# Interface mutations in a minibinder against kinase-associated protein B

The target was kinase-associated protein B from Marinococcus.

Target sequence: MEQYRFPYKSGVYVGIPVKENPEQWLMEVQIVLEHPRQGDLHQPKKTNVPIFHERRALAEKEKIWVQKKAVKPLETVPDMTYKESLRQAFDAYEQELESKEDEFSQKSLKTLHAVKADYERQKLL

Starting binder sequence: QKREMTEEERAKFYDLYLEFKEAYRSGKLTPELLDEFDTDFDIFIADFADAYDLYEAYMAELYQ

Computed backbone of the complex, before any changes:
Amino acid sequence: MEQYRFPYKSGVYVGIPVKENPEQWLMEVQIVLEHPRQGDLHQPKKTNVPIFHERRALAEKEKIWVQKKAVKPLETVPDMTYKESLRQAFDAYEQELESKEDEFSQKSLKTLHAVKADYERQKLL
Amino acid sequence: QKREMTEEERAKFYDLYLEFKEAYRSGKLTPELLDEFDTDFDIFIADFADAYDLYEAYMAELYQ
């Protein structure tokens, strides 16, 4: 089966299409390329919002409808398990946040550490 | 990996923002249309290293 790269709510993934309708693919997640960002995607850089969202990466084999325009074929797919990919994507995002000193990045980092604990309880990290 | 946007790509991103802003201000954002815009924003953010920061600036302008 051909593998595809697709974004979903600021995360980026590799997966396979398992179903379709005219405008969308139902994508089954295989690995994480980029961890999704924390907080409200329409009010980025704000900490005093009604809800500062915790956002987990899509789970292995989770199925999600994605518009076909966002789904792109991959020529080369990283040779990694889901767990390895999640660790790499999580660490890269954590390092990005740790390098910044602004209040939003610090709140995002604190929120991400709560997400980390959840991954650890699930033995994903 | 990700590269920065070219001038042409930044112009397309700005045009996307202007379309979103018009739809938001005119009260025409249905859930379906919002999903279309969010998908287009997600594509830029996934493809280009400087897109998320620019998206943040645009959203800050819109929601102030």

All structures and effects described here were computed predictions, and none was measured in the laboratory.

## 1. Ala46→Gln

Ala46, in binder helix 2, lay against target Pro7 and hydrogen-bonded through its backbone to target Arg5. Predicted binding under Ala46→Gln was greatly impaired relative to the starting design, the first incumbent. The glutamine additionally reached target Val12 and Ala70, but binder Asp35 and Asp42 lost contacts, suggesting that the longer side chain unseated the helix.

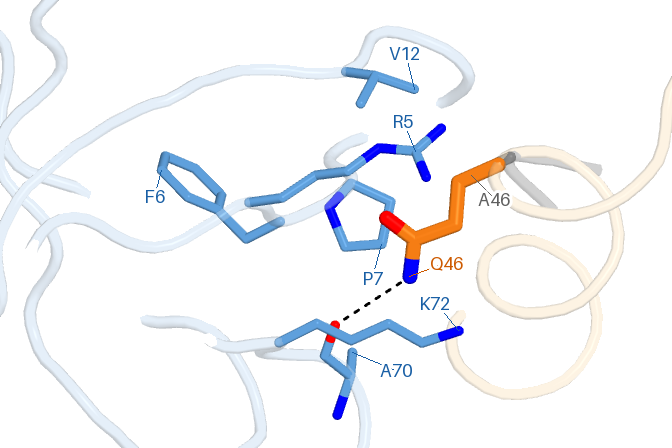
Ala46→Gln, with the old side chain in gray, the new one in orange and target residues including Arg5, Pro7, Val12 and Ala70 in blue. In every panel, a dashed line is a polar contact in that particular model; some don't hold up in repeat predictions, and the text doesn't count them.

## 2. Tyr52→Val

Tyr52, in binder helix 3, rested against target Arg37. Carrying Tyr52→Val, the binder was predicted to bind far more weakly than the incumbent. No reliable complex was obtained. A short, branched side chain probably could not replace the aromatic surface offered to the arginine.

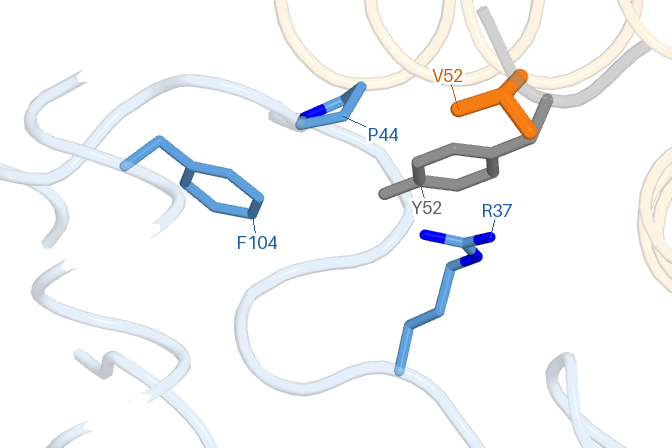
Tyr52→Val, overlaid on the incumbent's pose, with target Arg37, Pro44 and Phe104.

## 3. Thr39→Ile/Ile43→Phe/Tyr55→Lys

In binder helix 2, Thr39 hydrogen-bonded to target Gln67 and touched target Lys69, while Ile43 contacted target Lys69 and Ala70. In helix 3, Tyr55 lay against target Leu41 and hydrogen-bonded to its backbone. When Thr39→Ile/Ile43→Phe/Tyr55→Lys was introduced, the computed verdict for binding was severe impairment. The binder could not be placed with confidence, and no single mutation could be blamed.

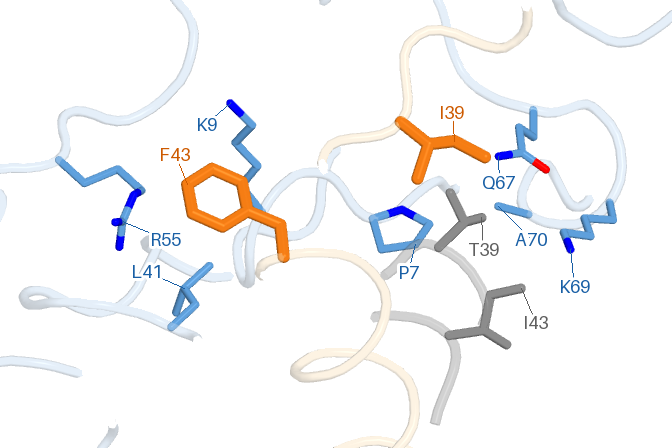
Ile43→Phe/Thr39→Ile, overlaid on the incumbent's pose, with target Gln67, Lys69 and Ala70.

## 4. Thr39→Glu

Binder Thr39 sat against target Gln67 and Lys69. After Thr39→Glu, the predicted affinity was lower. The glutamate kept a hydrogen bond to Gln67 but no longer packed against Lys69, despite their opposite charges, and binder Asp35 lost its hydrogen bonds to Gln67. The added length may have disturbed this polar cluster.

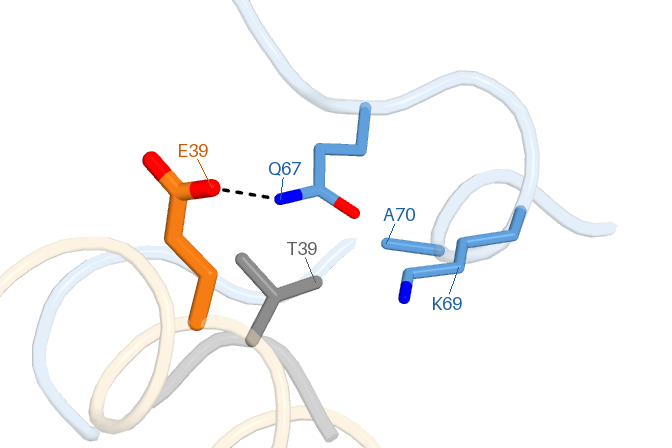
Thr39→Glu with target Gln67, Lys69 and Ala70.

## 5. Asp35→Leu/Ile43→Met/Ala46→Trp

Along binder helix 2, Asp35 hydrogen-bonded to target Gln67, Ile43 touched target Lys69 and Ala70, and Ala46 met target Arg5 and Pro7. Modelled binding under Asp35→Leu/Ile43→Met/Ala46→Trp was greatly impaired. No dependable pose emerged. Bulk at position 46 was a plausible cause given design 1, although the other mutations could have contributed.

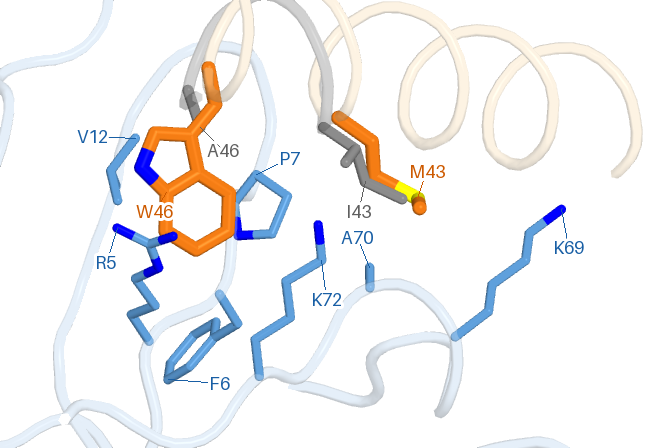
Ala46→Trp/Ile43→Met with target Arg5, Pro7, Lys69 and Ala70.

## 6. Glu56→Gln

Glu56, in binder helix 3, lay against target Pro44 and Lys45 and formed a salt bridge with the lysine. Carrying Glu56→Gln, the binder showed improved predicted binding and became the incumbent. The glutamine retained both packing contacts without the salt bridge. The charge therefore appeared dispensable, but the contacts did not explain the gain.

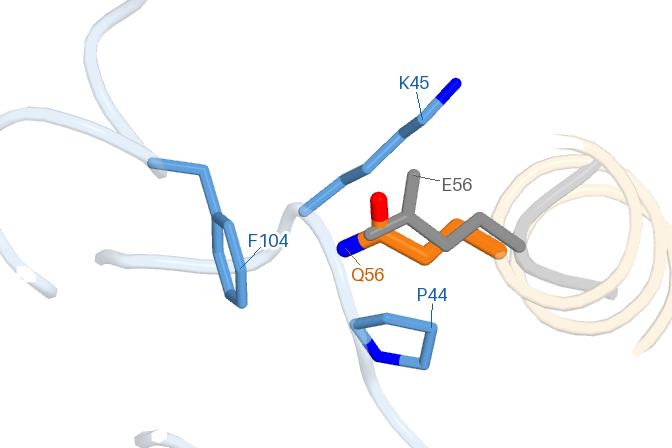
Glu56→Gln with target Pro44, Lys45 and Phe104.

## 7. Tyr52→Trp/Tyr55→Lys/Tyr63→Ser

In binder helix 3, Tyr52, Tyr55 and Tyr63 contacted target Arg37, Leu41 and His42, respectively. When Tyr52→Trp/Tyr55→Lys/Tyr63→Ser was introduced, the computed verdict for binding was improvement, and all three mutations joined Gln56 in the incumbent.

Trp52 spread across target Ser10, Arg37, Leu41 and Phe104, Lys55 kept the hydrogen bond to the Leu41 backbone, and Ser63 only grazed target Pro44. Binder Ile45 gained contact with Ser10, while binder Gln56 left target Pro44 and Lys45, and binder Met59 also left Pro44. The broad indole ring was a likely source of the gain, although its effect was not isolated.

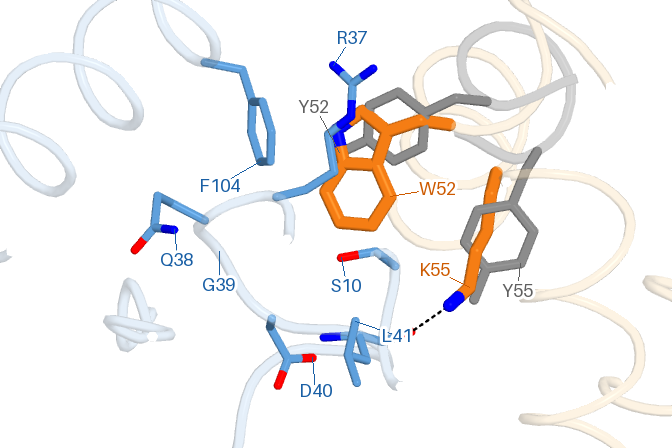
Tyr52→Trp/Tyr55→Lys with target Ser10, Arg37, Leu41 and Phe104.

## 8. Trp52→Glu

Binder Trp52 spanned target Ser10, Arg37, Leu41 and Phe104. After Trp52→Glu, the predicted affinity was much lower. The glutamate formed a salt bridge with Arg37 but gave up the other partners and approached the like charge of target Glu96. An ion pair seemed a poor substitute for broad aromatic packing.

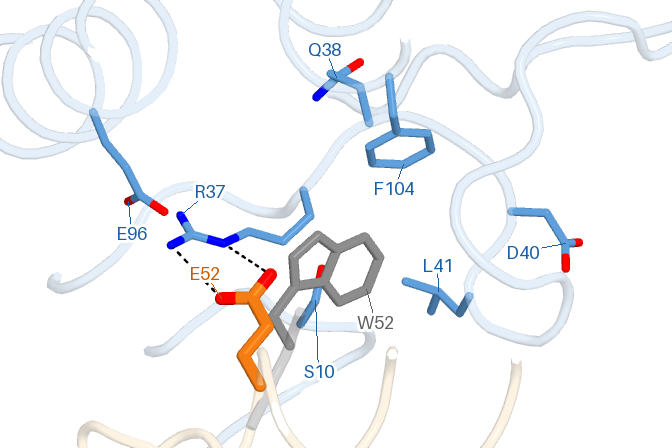
Trp52→Glu with target Ser10, Arg37, Leu41, Glu96 and Phe104.

## 9. Asp38→Leu

Asp38, in binder helix 2, touched target His42 and hydrogen-bonded to it. Predicted binding under Asp38→Leu was essentially preserved, and the incumbent was retained. The leucine kept only the packing, while binder Trp52 reached target Gly39 and Asp40, and binder Lys55 formed a salt bridge with that aspartate. The hydrogen bond was perhaps unimportant, or offset by these additions.

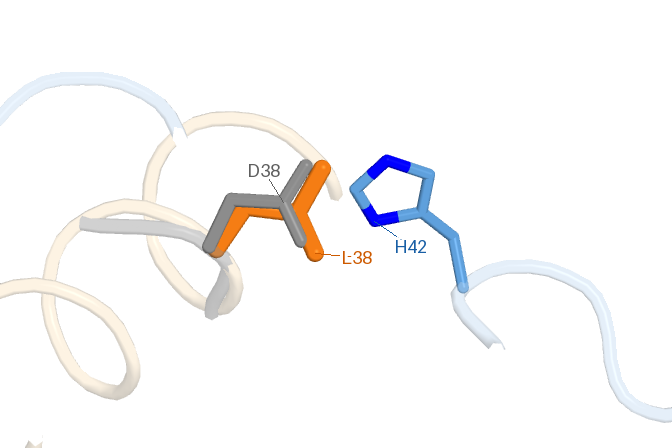
Asp38→Leu with target His42.

## 10. Leu34→Ala/Trp52→Tyr/Ser63→Tyr

Binder Leu34 rested on target His42, Trp52 covered the patch around target Arg37, and Ser63 skimmed target Pro44. Carrying Leu34→Ala/Trp52→Tyr/Ser63→Tyr, the binder was predicted to bind more weakly than the incumbent. Ala34 made no stable contact, and Tyr52 retained only Arg37. These losses apparently outweighed the packing of Tyr63 against Pro44 and its hydrogen bond to the His42 backbone, though the individual effects were unresolved.

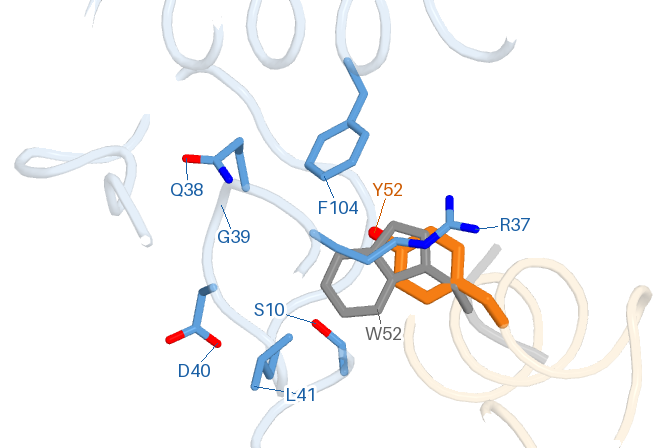
Trp52→Tyr with target Ser10, Arg37, Leu41 and Phe104.

## 11. Met59→Ile

Met59, in binder helix 3, lay against target His42. When Met59→Ile was introduced, the computed verdict for binding was impairment. The isoleucine touched target Leu41 and Pro44 as well as His42, but binder Asp35 lost its backbone hydrogen bond to target Gln67. The branched side chain may have shifted the binder where flexible methionine had fitted.

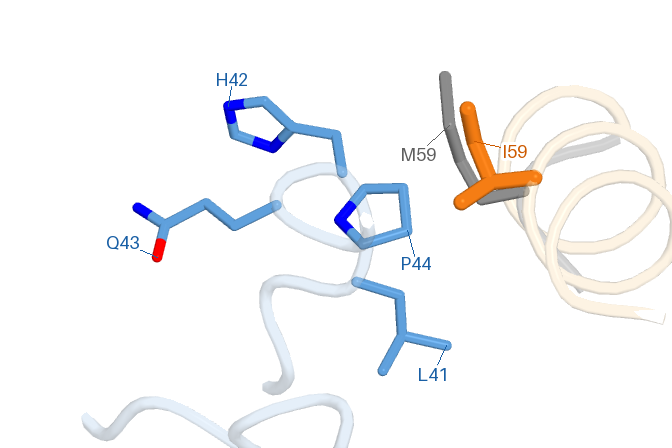
Met59→Ile with target Leu41, His42 and Pro44.

## 12. Thr39→Leu/Ala46→Tyr/Lys55→Val

Binder Thr39, Ala46 and Lys55 made hydrogen bonds to target Gln67, Arg5 and Leu41, respectively. After Thr39→Leu/Ala46→Tyr/Lys55→Val, the expected affinity was much lower. The binding mode was uncertain. Leucine and valine cannot form side-chain hydrogen bonds, and position 46 was again enlarged, so any of the three could have been responsible.

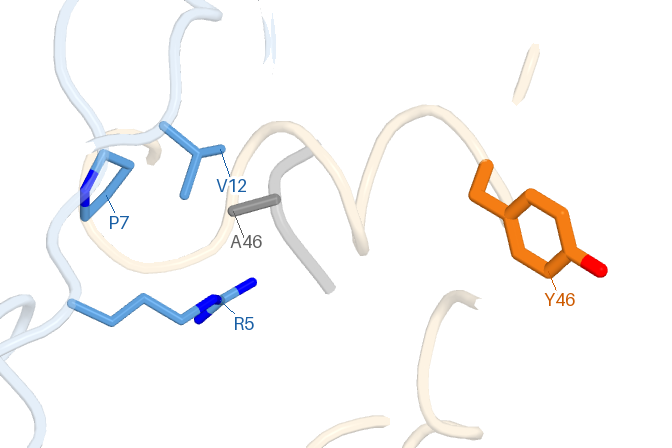
Ala46→Tyr, overlaid on the incumbent's pose, with target Arg5, Pro7 and Val12.

## 13. Asp40→Gln

Asp40, in binder helix 2, formed a salt bridge with target Lys69. Modelled binding under Asp40→Gln was impaired. The glutamine scarcely reached the lysine, and binder Ile43 also lost its contact with it. The negative charge probably helped to hold Lys69 against the helix.

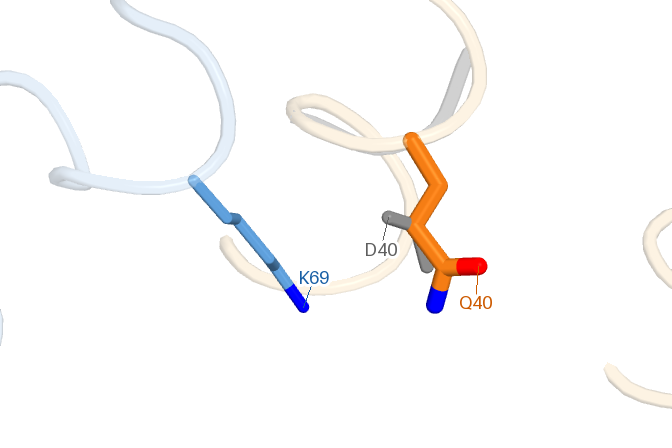
Binder Asp40→Gln with target Lys69.

## 14. Phe20→Tyr

Phe20, in binder helix 1, made only marginal contact with target His42. Carrying Phe20→Tyr, the binder was about equal to the incumbent in predicted binding, and the mutation was not kept. The tyrosine was similarly peripheral, which presumably left its hydroxyl little to contribute.

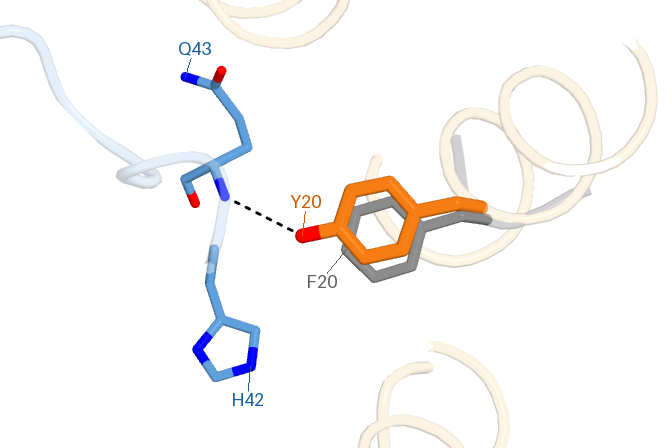
Phe20→Tyr with target His42 and Gln43.

## 15. Tyr24→Phe

Tyr24, also in binder helix 1, brushed target Lys46. When Tyr24→Phe was introduced, the computed verdict for binding was no appreciable change, and the incumbent stood. The phenylalanine had no persistent target contact, suggesting that the original one had mattered little.

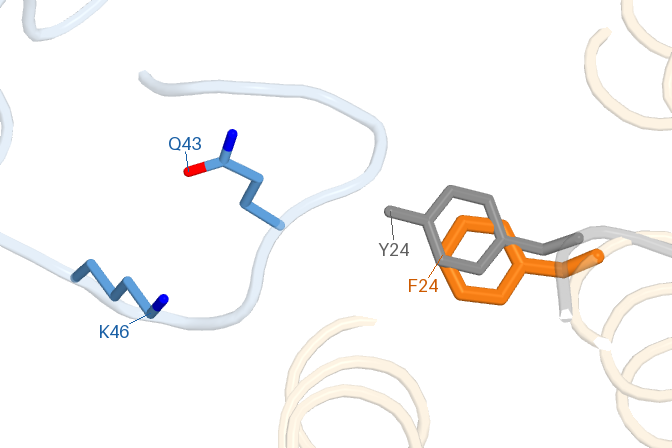
Tyr24→Phe with target Gln43 and Lys46.

## 16. Asp42→Leu

Asp42, in binder helix 2, sat against target Pro7 and Lys9 and hydrogen-bonded to the backbone of target Lys9 and Ser10. After Asp42→Leu, the predicted affinity was much lower. No well-defined complex was found. Leucine resembles aspartate in shape but lacks its hydrogen-bond acceptors, so a polar anchor to this loop was probably lost.

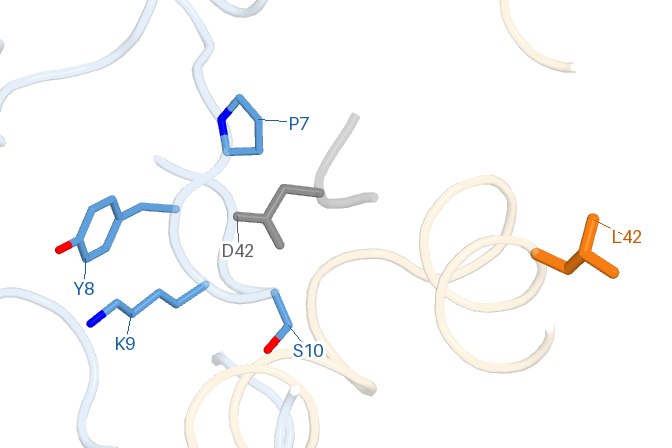
Asp42→Leu, overlaid on the incumbent's pose, with target Pro7, Tyr8, Lys9 and Ser10.

## 17. Lys2→Phe

Lys2, in the binder's N-terminal loop, formed a salt bridge with target Glu34 and lay near the like charge of target Arg37. Predicted binding under Lys2→Phe was greatly impaired. The binder could not be positioned reliably. The salt bridge may have been a tether that an uncharged ring could not provide.

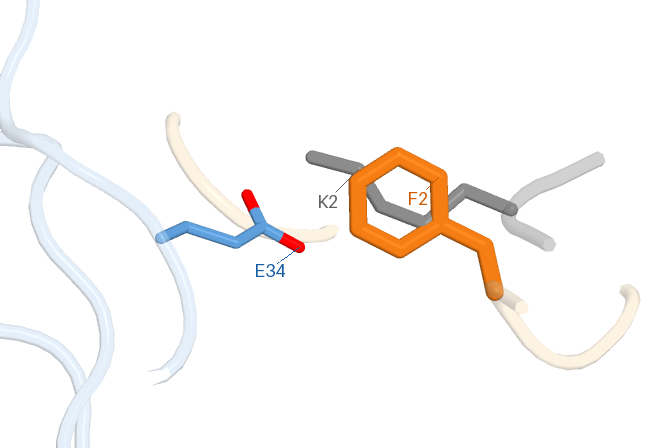
Lys2→Phe, overlaid on the incumbent's pose, with target Glu34.

## 18. Tyr24→Glu/Lys55→Phe/Gln56→His

Binder Tyr24 lightly touched target Lys46, Lys55 hydrogen-bonded to the backbone of target Leu41, and Gln56 now rested on target Phe104. Carrying Tyr24→Glu/Lys55→Phe/Gln56→His, the binder was predicted to bind more weakly than the incumbent.

Glu24 had no lasting contact, and Phe55 packed against Leu41 without the hydrogen bond. His56 touched target Lys45 and bonded to the backbone of target Gln43, while binder Trp52 lost contact with target Ser10. Helix 3 may have shifted unfavorably, but the mutations' effects could not be separated.

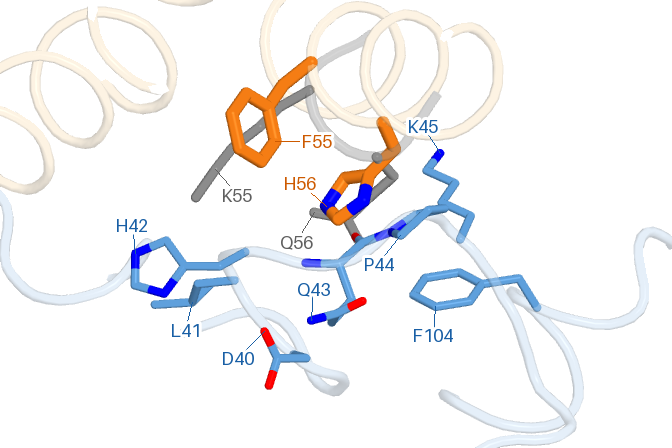
Gln56→His/Lys55→Phe with target Leu41, Gln43, Lys45 and Phe104.

## The final design and the target's preferences

Design 7 was the best overall. It carried Tyr52→Trp/Tyr55→Lys/Glu56→Gln/Tyr63→Ser, had a confidently modelled interface and was predicted to bind far better than the starting design.

Final binder sequence: QKREMTEEERAKFYDLYLEFKEAYRSGKLTPELLDEFDTDFDIFIADFADAWDLKQAYMAELSQ

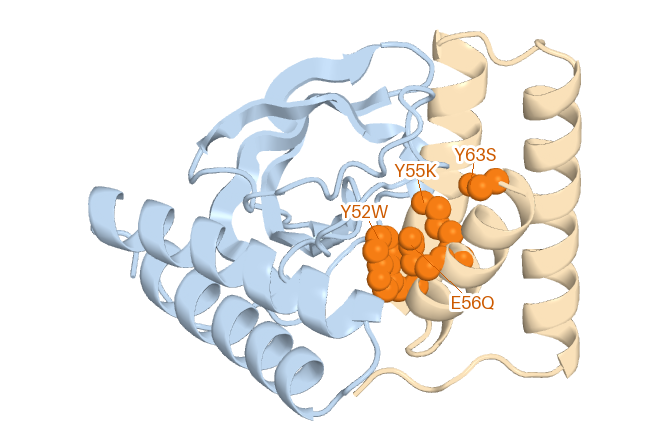
The final complex, with the target in pale blue, the binder in pale orange and side chains that differ from the start as orange spheres.

The predictions favored an acidic helix 2 that fitted closely against the target. Its best-supported features were Asp42 bonded to the backbone of target Lys9 and Ser10, Asp40 paired with target Lys69, a compact, polar Thr39 beside target Gln67, and a small Ala46 near target Arg5. Outside the helices, they favored a positive charge at binder position 2, opposite target Glu34.

On helix 3, the preferred combination was a large aromatic Trp52 across target Ser10, Arg37, Leu41 and Phe104, a hydrogen-bond donor at position 55 for the Leu41 backbone, a neutral Gln56, and an unbranched Met59 against target His42. Binder positions 20 and 24 tolerated aromatic exchanges, and position 38 accepted leucine.

The predictions disfavored enlarging binder position 46, placing valine or glutamate at 52, and removing the charges at 2, 40 or 42. Additional local contacts, as at positions 46 and 59, did not improve predicted binding when established contacts were lost elsewhere.